Q: What is the target, and where does the binder sit?

A: It is a VapC family toxin of a type II toxin-antitoxin system, from candidate phyla bacteria. The site is largely helical, with a hydrophobic patch beside acidic residues. All structures and outcomes here are computed, so experiments might show something different.

Q: Here is the target: MKKYFIDTNYFLRFFLKEEKKQFDIIYSLFQKGINKEVKLFTSVVVFFEIYWVLSSFYKKKKNKIIEFLKKILKLNFIEFENRLILEEAVNFFQKFNLDLEDCYNLAYAKLKKANQFATFDQILNKLSAENLR

And here is the starting 94-residue minibinder: SEEEEADKRYRYRKLDQALRLFRQAYRLYLRGMKSNPEDQQEARRLYKKFLRKQRKLFSALGDPSVSQEEVERLYDELKEALEELRDFVERIEQ

Structure prediction before any mutation:
């Protein structure tokens, strides 16, 4: 069975639908993944790249970024590196005034049962102490 | 228009190029984190500098009023930040 790594722009072009030809190519590949004709997977790095492009290039508001990231994580035919941690990171991103990278680290720390961050960032230090217990 | 579509394609191409530079920077950052704490701190500083240049470039790419000449200058600055990180990490690995 052929196996495809799904790159950042495939997610962006699929959901933003700015390029019809590119969308059709991606849609066809995703249909093959849904039908189990191919295996599709991606990485945590791609997930963060999507966040950076949405925030800086497209200048999307936080609620729209959260909506987009949740849609991506619902693509169950695509295997995500650390999907459960990414889901929790998005929940923290919705809840706290932190960037997504800090939310991911908080979610990872929670999985490892850490009690607090060792950090010089006062906001992150306090927030981790309050929410990781 | 034809000009607007060509500019859009240029900006998407530059975005792709910048993401490839990011992946190189990330790998270098990880290599730097294998070092002693003082070298880790410097690698992290240089990596954060790269990330700031990336955000500036991304913002310019998303703003059609920013000229392609200015985009190219910002892209060159991003490449310079990458090479500064690369040079440091390669030096500490000797």
């Amino acid at each position: 069975m052929k196996k495809y790594f799904i790159d950042t722009n495939y997610f962006l072009r699929f959901f933003l639908k700015e390029e019809k030809k590119q969308f059709d190519i991606i849609y066809s590949l995703f249909q093959k993944g849904i039908n189990k004709e191919v295996k599709l997977f991606t990485s945590v790095v791609v997930f963060f790249e999507i966040y950076w492009v949405l925030s800086s290039f497209y200048k999307k508001k936080k609620n729209k970024i959260i909506e987009f990231l949740k849609k991506i994580l619902k693509l169950n035919f695509i295997e995500f590196e650390n999907r459960l941690i990414l889901e929790e990171a998005v929940n923290f991103f919705q809840k706290f005034n932190l960037d997504l990278e800090d939310c991911y680290n908080l979610a990872y720390a929670k999985l490892k049962k850490a009690n607090q961050f060792a950090t010089f960032d006062q906001i992150l230090n306090k927030l981790s102490a309050e929410n990781l217990r | 228009s034809e000009e607007e579509e060509a500019d859009k394609r240029y900006r998407y191409r530059k975005l792709d190029q910048a993401l490839r530079l990011f992946r190189q920077a990330y790998r270098l950052y990880l290599r730097g984190m294998k070092s002693n704490p003082e070298d880790q701190q410097e690698a992290r500083r240089l990596y954060k500098k790269f990330l700031r240049k990336q955000r500036k470039l991304f913002s310019a790419l998303g703003d059609p009023s920013v000229s392609q000449e200015e985009v190219e200058r910002l892209y060159d600055e991003l490449k310079e930040a990458l090479e500064e990180l690369r040079d440091f990490v390669e030096r500490i690995e000797q």

Each round mutates the baseline, the best binder so far. What happens with Leu61Val and Gly62Tyr?

A: In the binder's second helix, Leu61 rests against target Phe57, while Gly62 grazes target Phe57 and Lys59. The pair is far inferior by the score and is dropped. No reliable bound arrangement emerges, and neither mutation can be blamed alone.

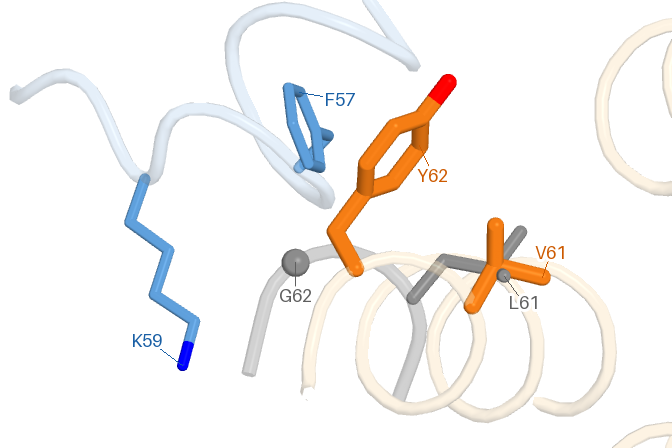
Leu61Val and Gly62Tyr, with old side chains gray, new ones orange, and target Phe57 and Lys59 blue. In every panel, a dashed line is a polar contact in that particular model; the text counts only contacts that most of the models share.

Q: What about Arg44Tyr?

A: Arg44, also in the second helix, has no steady target contact. By the score, this variant is far superior and becomes the baseline. Tyr44 hydrogen-bonds to target Asp121, and binder Tyr26, Tyr47 and Phe58 gain contacts with target Phe48, Glu101 and Phe57, respectively. The rigid ring may hold its hydroxyl against the acidic loop, helping the wider interface settle.

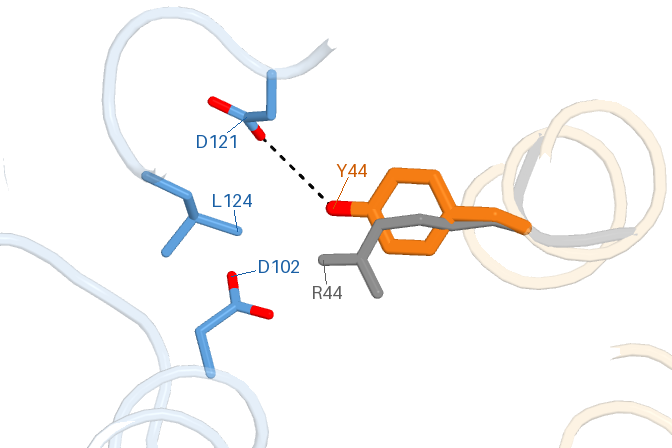
Arg44Tyr with target Asp102, Asp121 and Leu124, the old binder laid onto the new pose.

Q: How do Tyr12Phe and Tyr47His fare together?

A: Tyr12, in the first helix, lies against target Arg13 and Phe57 and hydrogen-bonds to Glu18. Binder Tyr47 touches and hydrogen-bonds to target Glu101. The pair is superior by the score, so both carry forward. Phe12 keeps the packing without the hydrogen bond, while His47 keeps the bond to Glu101. These contacts don't explain the gain, and neither mutation is isolated.

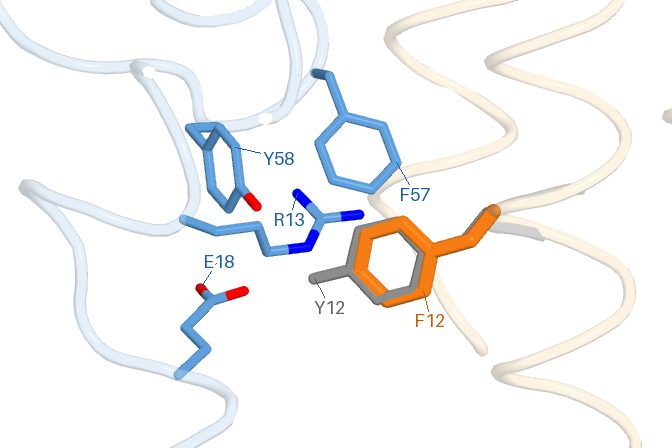
Tyr12Phe with target Arg13, Glu18, Phe57 and Tyr58.

Q: And Phe12Ile?

A: Phe12 leans on target Arg13 and Phe57. Isoleucine is far inferior by the score, so phenylalanine stays. The binder can no longer be placed with confidence. Since tyrosine and phenylalanine both fit, this spot probably prefers a flat ring to a branched chain.

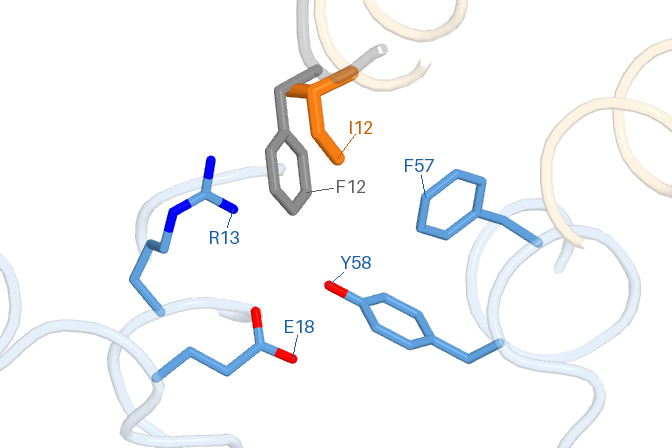
Phe12Ile with target Arg13, Glu18, Phe57 and Tyr58.

Q: What does Phe58Gln do?

A: From the second helix, Phe58 covers target Trp52, Val53, Ser56 and Phe57. The result is far inferior by the score and is discarded. Gln58 retains only Ser56, and binder Phe22 loses packing, although binder Gln54 and Arg55 gain contacts. A polar amide seems a poor cover for this hydrophobic patch.

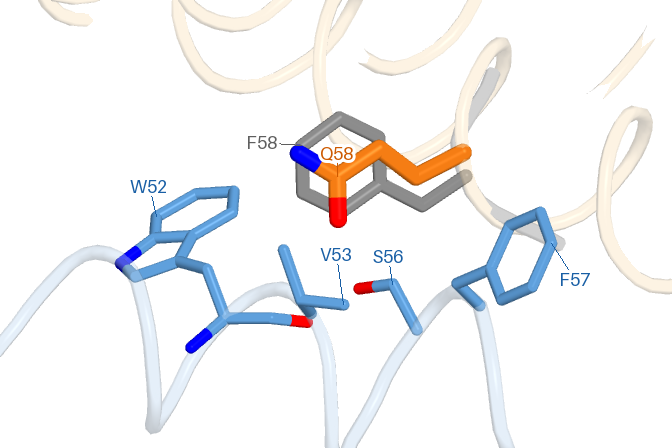
Phe58Gln with target Trp52, Val53, Ser56 and Phe57.

Q: What comes of Pro37Ala with Gly62Arg?

A: Both sit in the second helix, where Pro37 lacks a steady target partner and Gly62 brushes target Phe57 and Lys59. This round is far inferior by the score, leaving the baseline unchanged. Its pose is uncertain. Arginine might crowd the site or repel target Lys59, but losing proline could also matter.

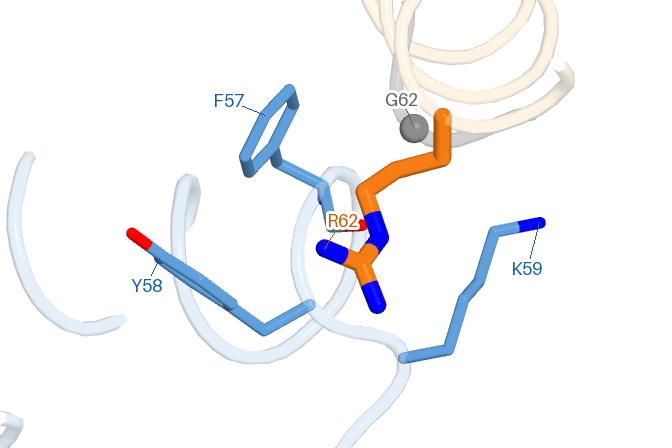
Gly62Arg with target Phe57, Tyr58 and Lys59.

Q: How about Gln54Leu?

A: Gln54, in the second helix, only skims target Trp52. By the score, leucine is far inferior and is not kept. No dependable complex is predicted, which so light an original contact doesn't explain.

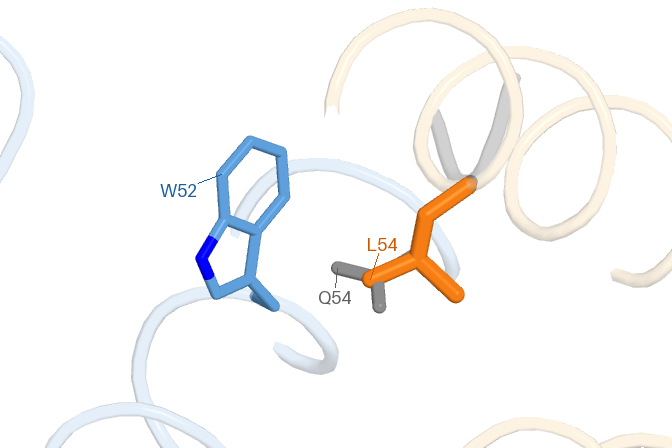
Gln54Leu with target Trp52.

Q: And Gln41Glu?

A: Gln41, early in the second helix, meets Phe120 in a target loop. The mutant is far inferior by the score, so glutamine remains. Glu41 still touches Phe120. The likely cost is charge, since the neighboring target residue is the acidic Asp121.

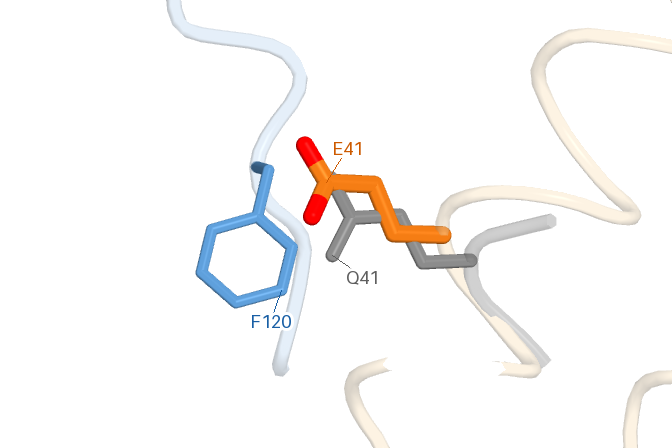
Gln41Glu with target Phe120.

Q: What happens with Leu61Ala?

A: Leu61 sits against target Phe57. Alanine proves far inferior by the score and is set aside. It still reaches Phe57, but binder Phe22 loses target Val45 and Glu101, and binder Tyr26 also loses Glu101. Leucine's bulk may keep the whole binder seated.

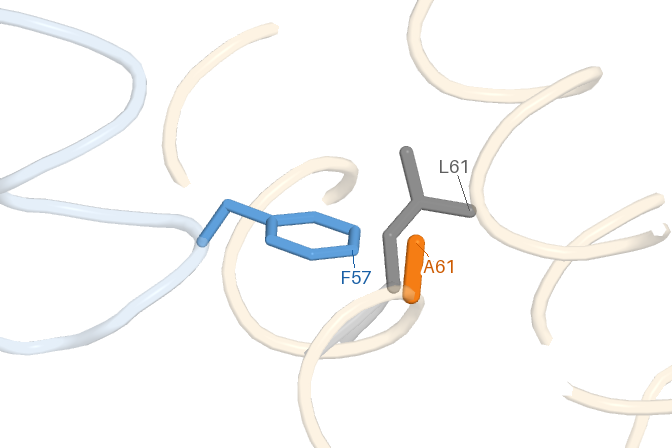
Leu61Ala with target Phe57.

Q: How does Phe58Leu fare?

A: Phe58 spans target Trp52, Val53, Ser56 and Phe57. Leucine is inferior by the score, and the baseline holds. It keeps Trp52 and Ser56 but misses Val53 and Phe57, suggesting that reach matters as well as hydrophobicity.

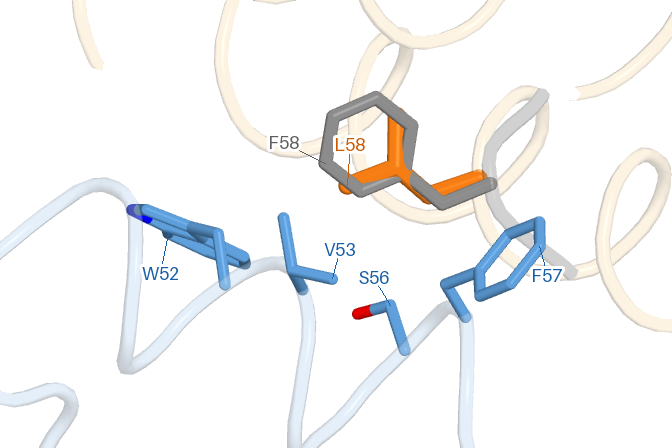
Phe58Leu with target Trp52, Val53, Ser56 and Phe57.

Q: What about Phe22Tyr?

A: Phe22, in the first helix, nestles among target Val45, Phe48, Glu49, Trp52 and Glu101. Tyrosine is superior by the score and joins the baseline. It preserves all that packing and adds a hydrogen bond to Glu101. The gain probably comes from offering the carboxylate a hydroxyl without giving up the ring.

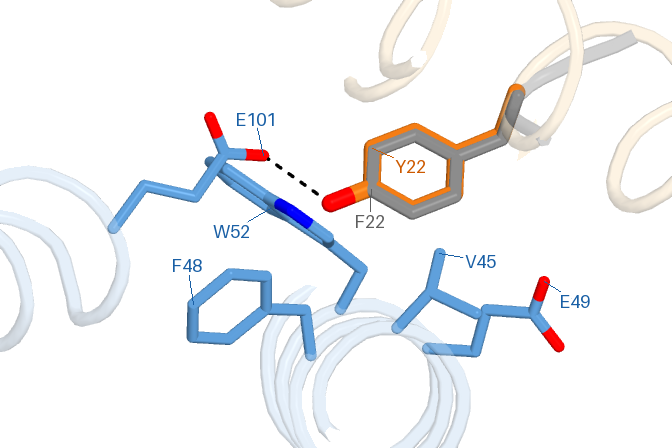
Phe22Tyr with target Val45, Phe48, Glu49, Trp52 and Glu101.

Q: And Tyr22His?

A: Tyr22 fills that same niche and bonds to target Glu101. By the score, histidine is far inferior, so tyrosine stays. His22 hydrogen-bonds to target Glu49 and Glu101 but packs against Glu49 alone, and binder Tyr26, Tyr44 and His47 lose contacts too. Polar bonds apparently cannot replace the larger ring's hydrophobic coverage.

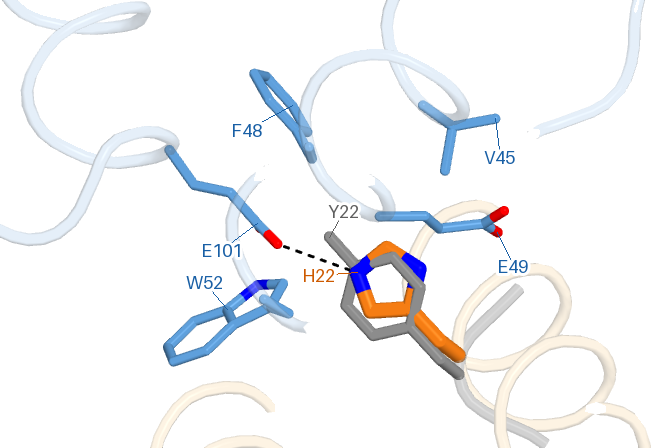
Tyr22His with target Val45, Phe48, Glu49, Trp52 and Glu101.

Q: What does Phe58Met do?

A: Phe58 contacts target Trp52, Val53, Ser56 and Phe57. The variant is about level by the score, and the baseline keeps phenylalanine. Methionine reaches the same residues, so a long, flexible hydrophobic chain seems able to stand in for the ring where leucine and glutamine fall short.

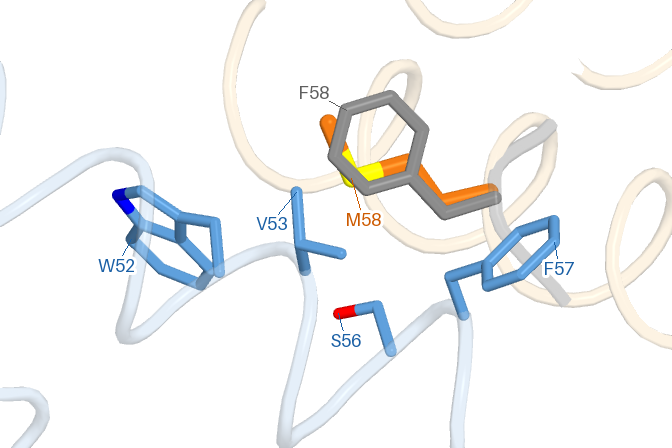
Phe58Met with target Trp52, Val53, Ser56 and Phe57.

Q: How about Gln54Tyr?

A: Gln54 makes only glancing contact with target Trp52. This round comes out far inferior by the score and is dropped. The binder's placement is unresolved, as with leucine here. The position may prefer a slim polar side chain, though the contacts don't show why.

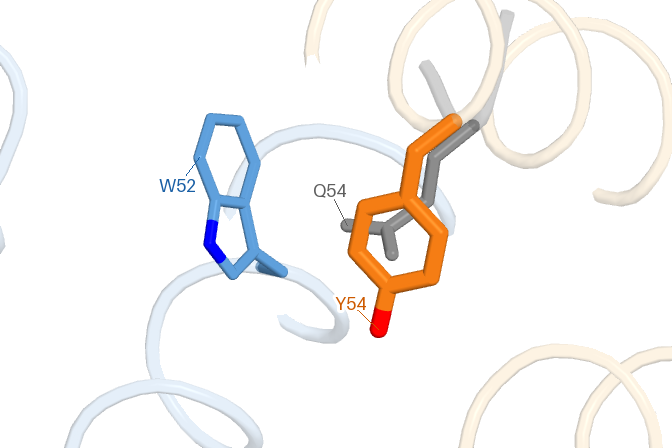
Gln54Tyr with target Trp52.

Q: What comes of Tyr44Lys?

A: In this baseline, Tyr44 hydrogen-bonds to target Asp102 and Asp121. Lysine is inferior by the score, so Tyr44 is retained. Like the original arginine, Lys44 finds no lasting partner. A well-positioned hydrogen-bond donor seems to count for more here than positive charge.

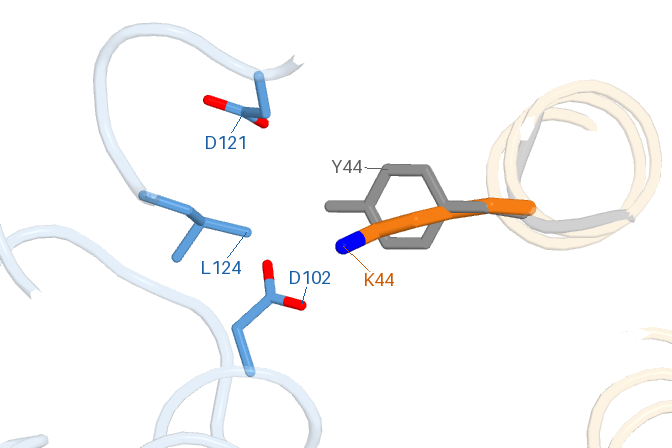
Tyr44Lys with target Asp102, Asp121 and Leu124.

Q: And Lys48Leu with Leu51Glu?

A: In the second helix, Lys48 forms salt bridges with target Asp99 and Asp102, while Leu51 presses on target Trp52. The pair is far inferior by the score and is not adopted. No trustworthy pose results. Removing the salt bridges or putting a charge against tryptophan could each be responsible.

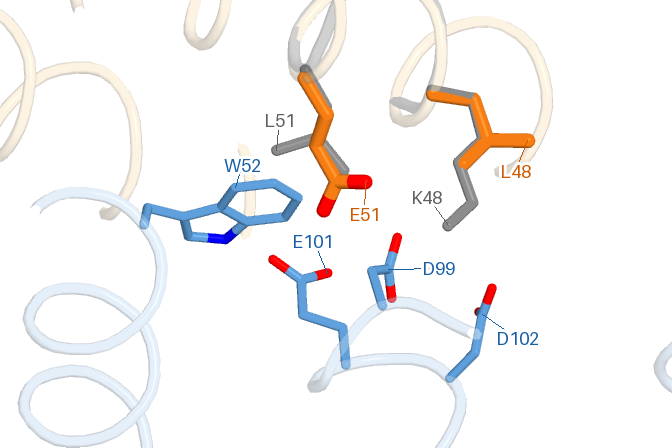
Lys48Leu and Leu51Glu with target Trp52, Asp99, Glu101 and Asp102, the variant laid onto the earlier design's pose.

Q: Which design is best overall?

A: The one carrying Tyr12Phe, Phe22Tyr, Arg44Tyr and Tyr47His. It is far superior to the start by the score, and its interface is confidently predicted.

Its sequence is: SEEEEADKRYRFRKLDQALRLYRQAYRLYLRGMKSNPEDQQEAYRLHKKFLRKQRKLFSALGDPSVSQEEVERLYDELKEALEELRDFVERIEQ

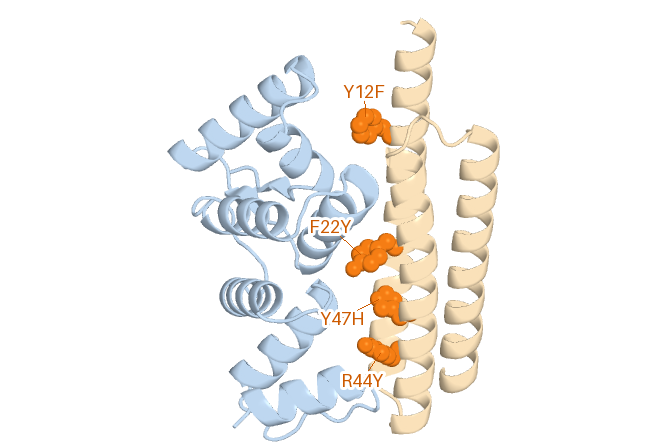
The whole final complex, with the target pale blue, the binder pale orange, and side chains that differ from the start as orange spheres.

Q: What does this target want from a binder?

A: The predictions favor broad hydrophobic coverage around target Trp52, Val53 and Phe57. On the binder, that means an aromatic ring at 12, phenylalanine or methionine at 58, and leucine at 61. Binder Leu15, Leu19 and Leu51 also line this patch, though none is tested alone.

Toward the target's acidic residues, they favor tyrosines at binder positions 22 and 44, the first combining packing with a hydrogen bond, the second bonding to aspartates. Binder Arg23 and Lys48 supply modelled salt bridges, and His47 a hydrogen bond, with their separate worth unknown.

The predictions disfavor smaller replacements such as Ile12, His22, Leu58 or Ala61 on the binder, along with glutamine at 58, negative charge at 41, flexible positive side chains at 44, and leucine or tyrosine at 54. Bulky residues at 62 are suspect too, but only on the evidence of paired mutations.